# Editing a minibinder against very short patch repair endonuclease

The starting design was a 69-residue, three-helix minibinder against bacterial very short patch repair endonuclease, a DNA repair enzyme.

Target sequence: MTRVAEKISPETRSRMMSGIRGKNTRPEIAVRSFLHRNGLRFRLHGPQLPGKPDIVLPRWNAVVFVHGCFWHGHLGCRYFKLPKTRVDFWKTKINDNSRRDSLAVDLLREAGWRVAIIWECALRDDPGHGLDELLQFLRSKDPLIEVTSYRK

Starting binder: SEKEILEALLDMVDFMKFSAMEQKSWYSDKNFNKFFPGPDDKEIVKKLKEKIKVLEEIEKELFELLKKQ

Binder helix 1 lay along the target, with D11 and D14 paired with target R86, and F15 and F18 against target W71 and W90. Further along, binder W26, F32, F35 and F36 covered a patch around target R26, P27, L123 and P127. Helix 3 made few contacts.

All structures and binding changes here came from a prediction model's assessment of each interface, not from measurement. Edits always refer to the binder, and each trial was compared with the baseline, the best design up to that point.

## 1. I5V/E61S

Binder I5 touched target A5 and E6, while E61 had no steady partner. Predicted affinity turned out about the same, so the starting design remained the baseline. V5 kept only the A5 contact and S61 stayed free, suggesting that neither position contributed much.

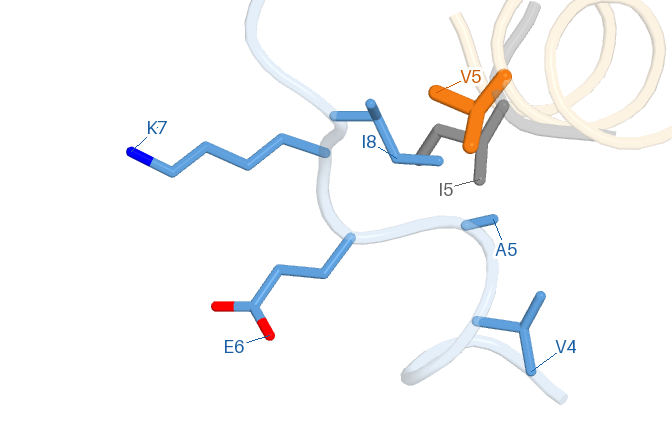
I5V beside target A5 and E6, with the old side chain gray, the new one orange and target residues blue. Each close-up shows one of several predicted models, with close polar atoms joined by dashes; the text follows the consensus of the predictions, so the two can differ.

## 2. D11T/D29N

Binder D11 formed salt bridges with target R13 and R86 and touched F89; D29 paired with target R124. The edits seemed favorable to predicted binding and entered the baseline. T11 hydrogen-bonded to R86 and kept the F89 contact, while N29 bonded to the R124 backbone. Threonine's hydroxyl and methyl may suit a site that is both polar and aromatic, though either edit could explain the gain.

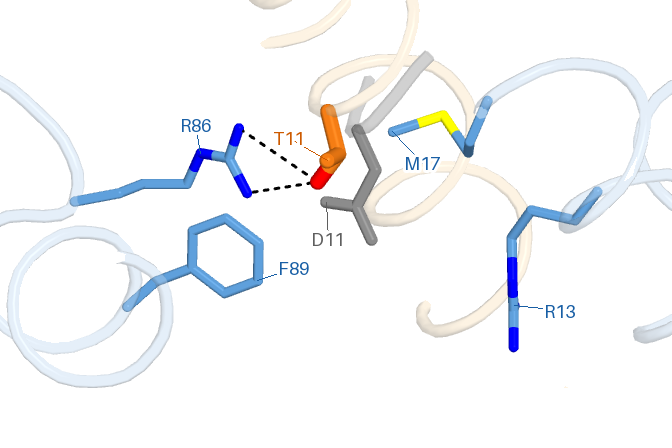
D11T with target R13, R86 and F89.

## 3. E22M/Y27D

Binder E22 hydrogen-bonded to target W71, despite lying near the like-charged E120, and Y27 rested against target R26. The pair was likely a major setback for modelled binding and was dropped. D27 gained a salt bridge to R26, but M22 only grazed R124. Losing the bond to W71's indole NH is a plausible cause, though Y27D could share the blame.

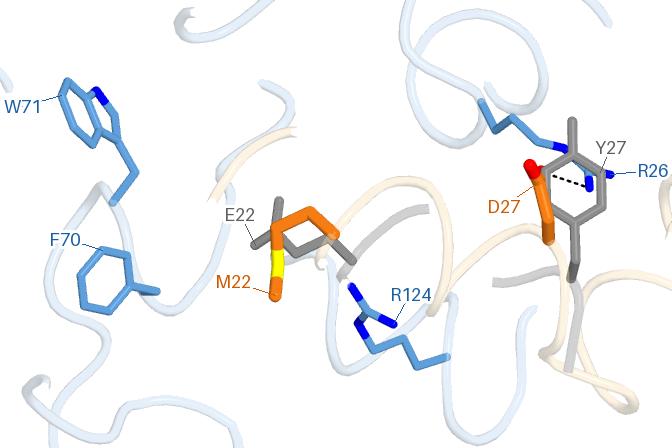
E22M/Y27D with target R26, F70, W71 and R124.

## 4. F18K/F35L

Binder F18 sat among target F70, W71, P83 and W90, and F35 covered target P127, G128 and L131. Predicted affinity came out lower, and the baseline stood. K18 reached only F70 and W71, and L35 only P127. Both swaps gave up a broad ring against a largely nonpolar surface, which probably explains the loss.

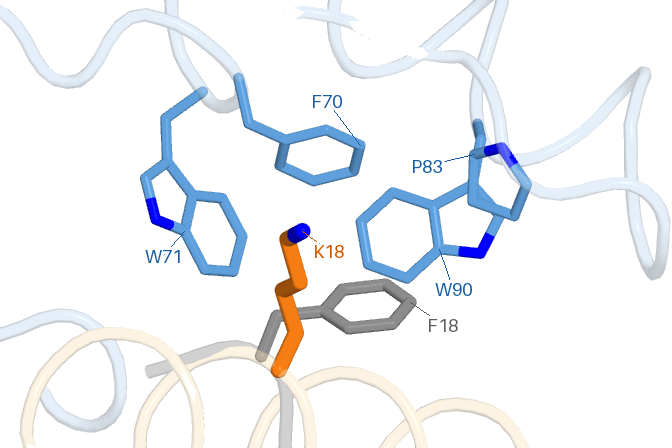
F18K with target F70, W71, P83 and W90.

## 5. M12K/D14E

Binder M12 lay against target R13, M16 and M17, while D14 paired with target R86 and touched W90. These edits appeared to favor predicted binding and joined T11 and N29 in the baseline. K12 leaned on target I20. E14 kept its earlier contacts and added hydrogen bonds to T85 and W90, plausibly thanks to its extra methylene. Binder E22 also gained a salt bridge to target R21, so the benefit may have had several sources.

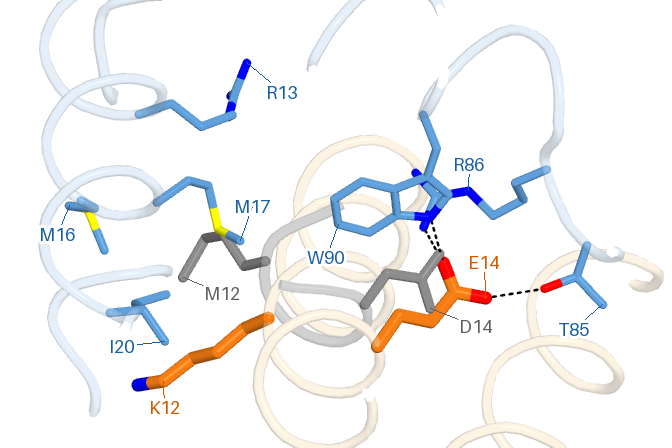
M12K/D14E with target R13, M16, M17, I20, T85, R86 and W90.

## 6. V54I/I58K

Binder V54 and I58, both in helix 3, had no steady target contacts. The edits were likely a wash for predicted binding and were not kept. Neither replacement found a partner. The salt bridge from binder E22 to target R21 disappeared at no apparent cost, suggesting it was dispensable.

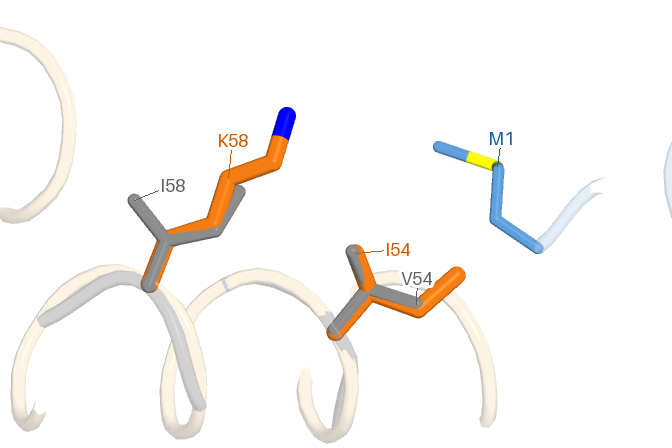
V54I/I58K near target M1, with the old binder overlaid on the new pose.

## 7. N31M/D41Y

Binder N31 hydrogen-bonded to the backbone of target R124 and D125, and D41 formed a salt bridge with target R26. Computed affinity was essentially unchanged, leaving the baseline in place. M31 settled against target P127, while Y41 lay against R26 and hydrogen-bonded to it. The new contacts may simply have offset the lost ones.

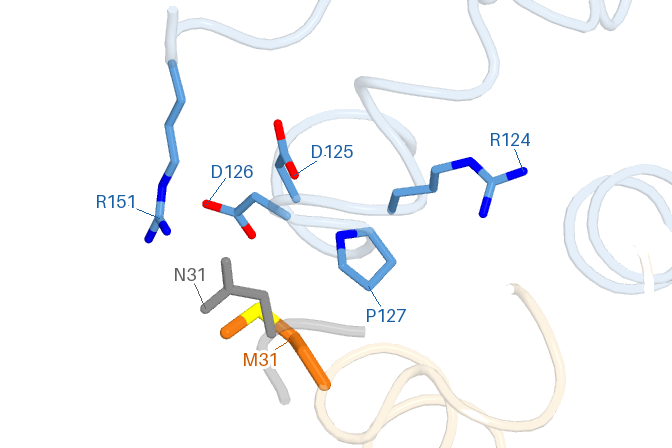
N31M with target R124, D125 and P127.

## 8. T11M/E59Y

Binder T11 hydrogen-bonded to target R86 and touched F89 and W90; E59 only brushed target T85. The combination seemed highly unfavorable to predicted binding and was discarded. M11 retained just F89, Y59 skimmed R86, and binder F18 lost target F70 and W71. A longer side chain without the hydroxyl may have unseated helix 1, although E59Y could not be ruled out.

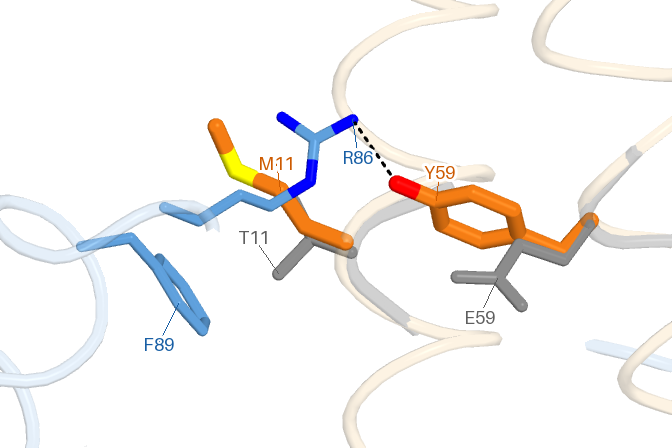
T11M/E59Y with target R86 and F89, the old binder overlaid on the new pose.

## 9. E22K/F36E

Binder E22 engaged target R21 and W71, while F36 covered target A30 and L131 and bonded to R26 through its backbone. This was likely a large setback for modelled binding, so the baseline held. K22 paired with target E120 but lost the W71 bond. E36 paired with target R37 and kept its other contacts except L131. The new salt bridges apparently could not replace what was lost.

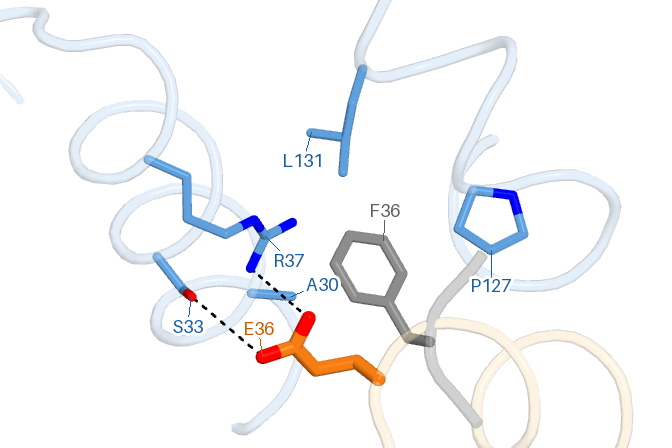
F36E with target A30, R37 and L131.

## 10. T11I/F15I

Binder T11 bridged target R86, F89 and W90, and F15 nestled against target I20, R21, W71 and W90. Predicted affinity turned out lower, and neither edit was retained. I11 touched R86 and F89 but had no hydroxyl to bond with. I15 kept the tryptophans and reached target K93, but lost I20 and R21. Either the missing hydrogen bond or the smaller side chain at 15 could account for this.

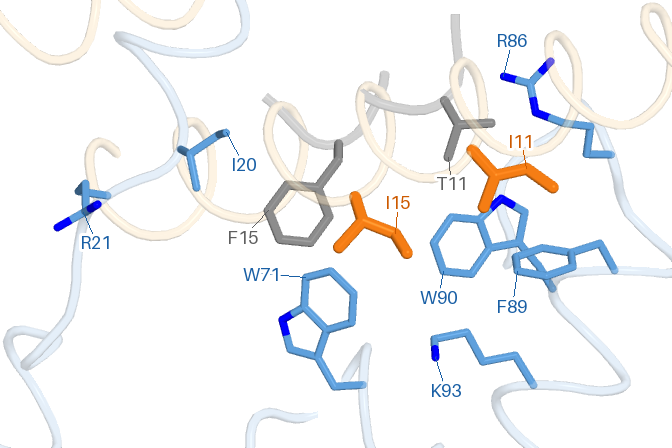
T11I/F15I with target I20, R21, W71, R86, F89, W90 and K93.

## 11. E14D/S19L

Binder E14 tied together target T85, R86 and W90, whereas S19 made only glancing contact with target R21 and W71. The edits seemed very unfavorable to predicted binding and were dropped. The pose shifted: D14 bonded to target T85 and the K84 backbone, leaving R86 and W90, while L19 grazed I20. Binder F18 also lost W71. Aspartate had reached R86 in earlier designs, so its shorter length was probably only part of the explanation.

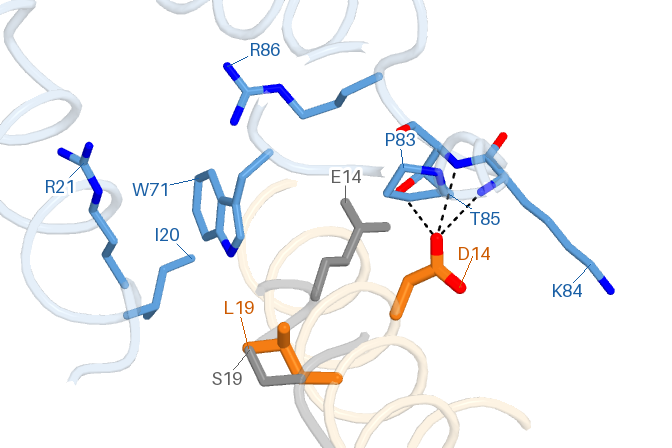
E14D/S19L with target I20, R21, W71, K84, T85 and R86.

## 12. F18Y/N29S

Binder F18 occupied the site formed by target F70, W71, P83 and W90, and N29 bonded to the backbone of target R124. The pair was likely neutral for predicted binding, and the baseline stayed. Y18 preserved all of F18's contacts, suggesting that the site accepted either ring. S29 hardly reached R124, so that backbone bond looked nonessential.

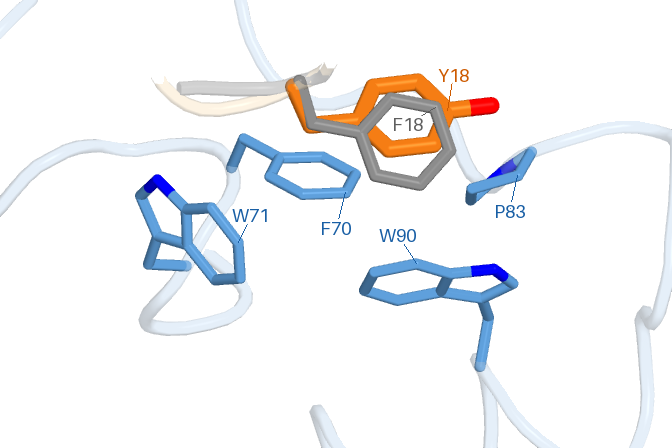
F18Y with target F70, W71, P83 and W90, the old binder overlaid on the new pose.

## 13. S19L/Y27A

Binder S19 lightly touched target R21 and W71, and Y27 lay against target R26. Modelled affinity came out about level, so the edits were not adopted. L19 met target G22, while A27 kept only a faint contact with R26. Tolerance here pointed toward E14D as the problem in trial 11. It also made loss of the Y27 ring an unlikely explanation for trial 3.

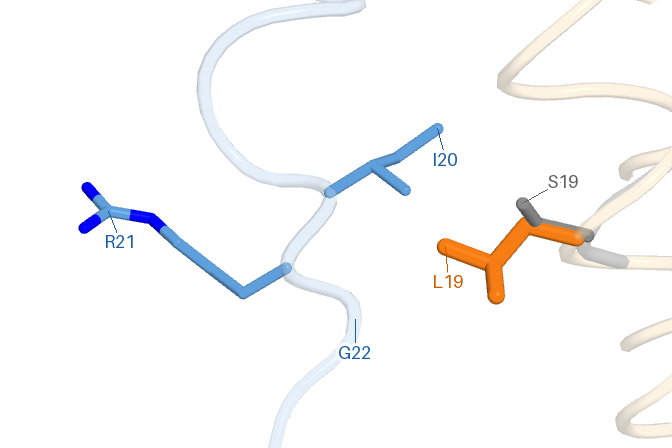
S19L with target I20, R21 and G22, the old binder overlaid on the new pose.

## 14. E4D/P37Q

Binder E4 had no steady partner, and P37 just brushed target R26. The edits appeared inconsequential for predicted binding and were left out. D4 and Q37 were as peripheral as their predecessors. Binder N33 lost its hydrogen bond to R26 while Y27 gained one, possibly an even trade.

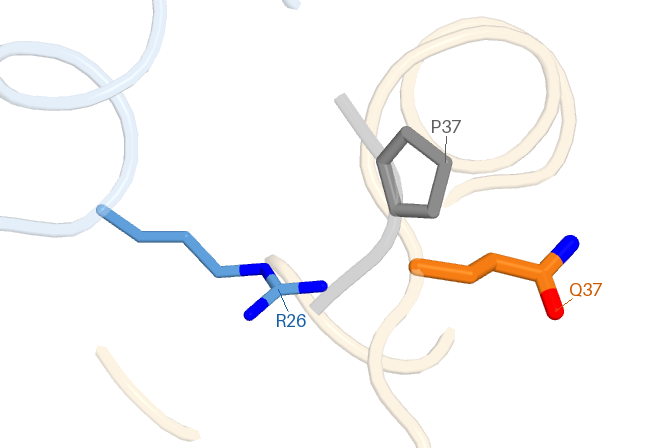
P37Q beside target R26, with the old binder overlaid on the new pose.

## 15. T11I/F35S

Binder T11 bonded to target R86 beside F89 and W90, and F35 covered target P127 and G128. The pair was likely a severe setback for computed binding and was discarded. I11 touched only F89, and S35 scarcely reached P127. Both ends of the interface lost contacts, and the drop exceeded that of trial 10, which also carried T11I, hinting that F35 mattered.

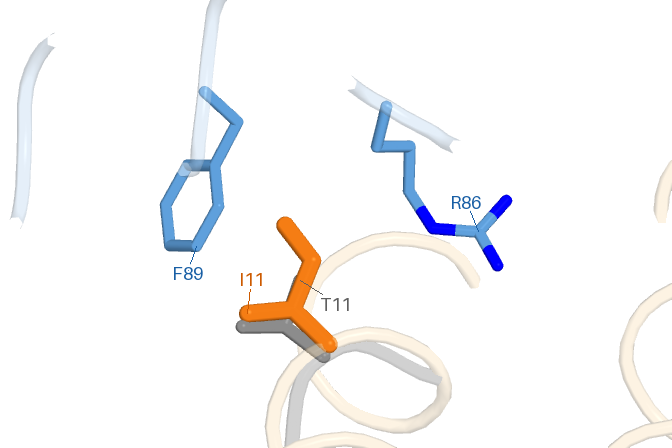
T11I with target R86 and F89, the old binder overlaid on the new pose.

## 16. T11I/F32A

Binder T11 held its hydrogen bond to target R86, while F32 filled the space among target R26, P27, A30 and L123. Predicted affinity turned out much lower, and the baseline was kept. I11 again touched only F89, A32 merely skimmed L123 and R124, and binder E22 lost its bond to target W71. Removing the ring probably left a gap, compounding any cost of T11I.

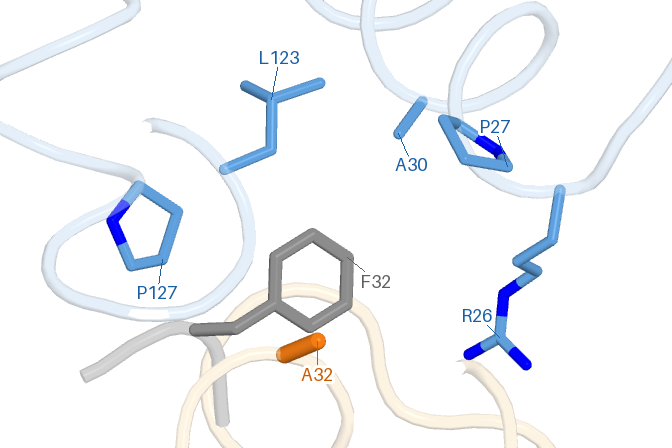
F32A with target R26, P27, A30 and L123.

## 17. M16L/Y27T

Binder M16 was in marginal contact with target I20, and Y27 rested on target R26. The edits seemed immaterial to predicted binding and were not carried forward. L16 sat more firmly against I20, while T27 only grazed R26. As in trial 13, position 27 appeared to manage without a ring.

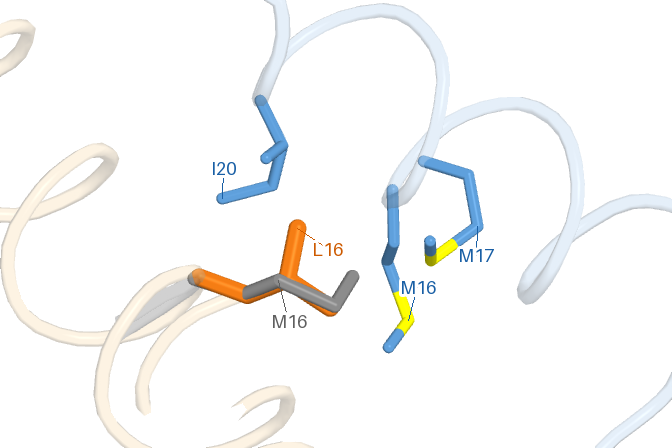
M16L with the target's M16, M17 and I20, the old binder overlaid on the new pose.

## 18. E7D/E59N

Binder E7 and E59 only brushed target R86 and T85, respectively. The pair was likely a setback for predicted binding, so the baseline remained. D7 still skimmed R86, and N59 had no steady contact. These small changes did not explain the result, though binder T11 also lost target W90 and E14 lost its bond to T85.

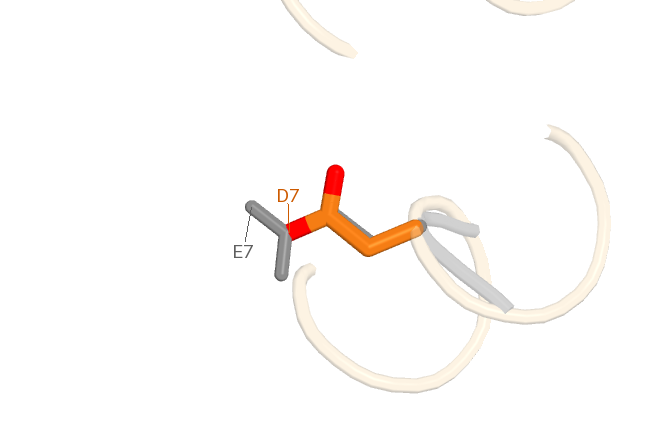
E7D with the old binder overlaid on the new pose and no target residue near enough to draw.

## 19. T11I/N33A

Binder T11 and N33 hydrogen-bonded to target R86 and R26, respectively. Predicted affinity came out far lower, and the edits were dropped. I11 touched R86 and F89 without bonding, and A33 lost contact with the target. Losing both hydrogen bonds may explain this, although N33's bond had vanished without penalty in trial 14, where Y27 supplied another.

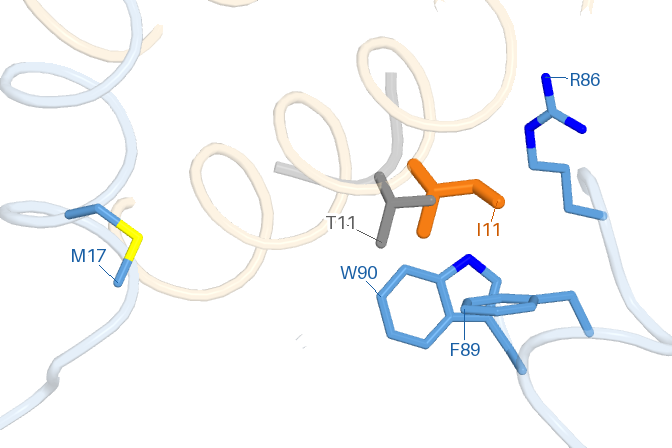
T11I with target R86, F89 and W90.

## The best design and what the target wants

The best design came from trial 5 and carried D11T/M12K/D14E/D29N. Its modelled interface was confident, and it was predicted to bind far better than the start.

Final binder: SEKEILEALLTKVEFMKFSAMEQKSWYSNKNFNKFFPGPDDKEIVKKLKEKIKVLEEIEKELFELLKKQ

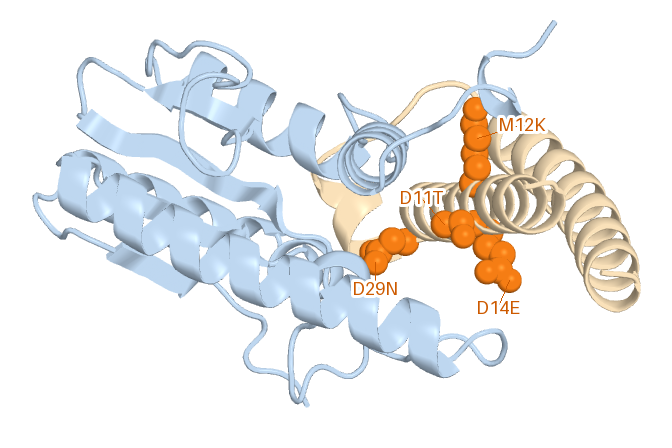
The final complex, with the target pale blue, the binder pale orange and side chains that differ from the start as orange spheres.

Because edits came in pairs, preferences at single positions remain inferences. Around target T85, R86 and W90, the predictions favor a small hydrogen-bonding residue at binder position 11 and glutamate at 14. Every variant with isoleucine or methionine at 11 fared worse. They also favor aromatic rings at binder 15 and 18 against target W71 and W90, with either phenylalanine or tyrosine at 18, and glutamate at 22 to accept a hydrogen bond from W71.

On the patch spanning target R26 to A30 and L123 to L131, the predictions favor phenylalanines at binder 32, 35 and 36, and possibly a hydrogen bond to R26 from 33. Binder W26 made broad contact there but was never edited. Binder positions 4, 5, 16, 19, 27, 29, 31, 37, 41, 54, 58 and 61 each tolerated at least one substitution.

The changes to avoid are shrinking the aromatic anchors and trading them, or the hydrogen bonds at 11 and 22, for other contacts. Even variants that gained salt bridges this way were predicted to bind much more weakly.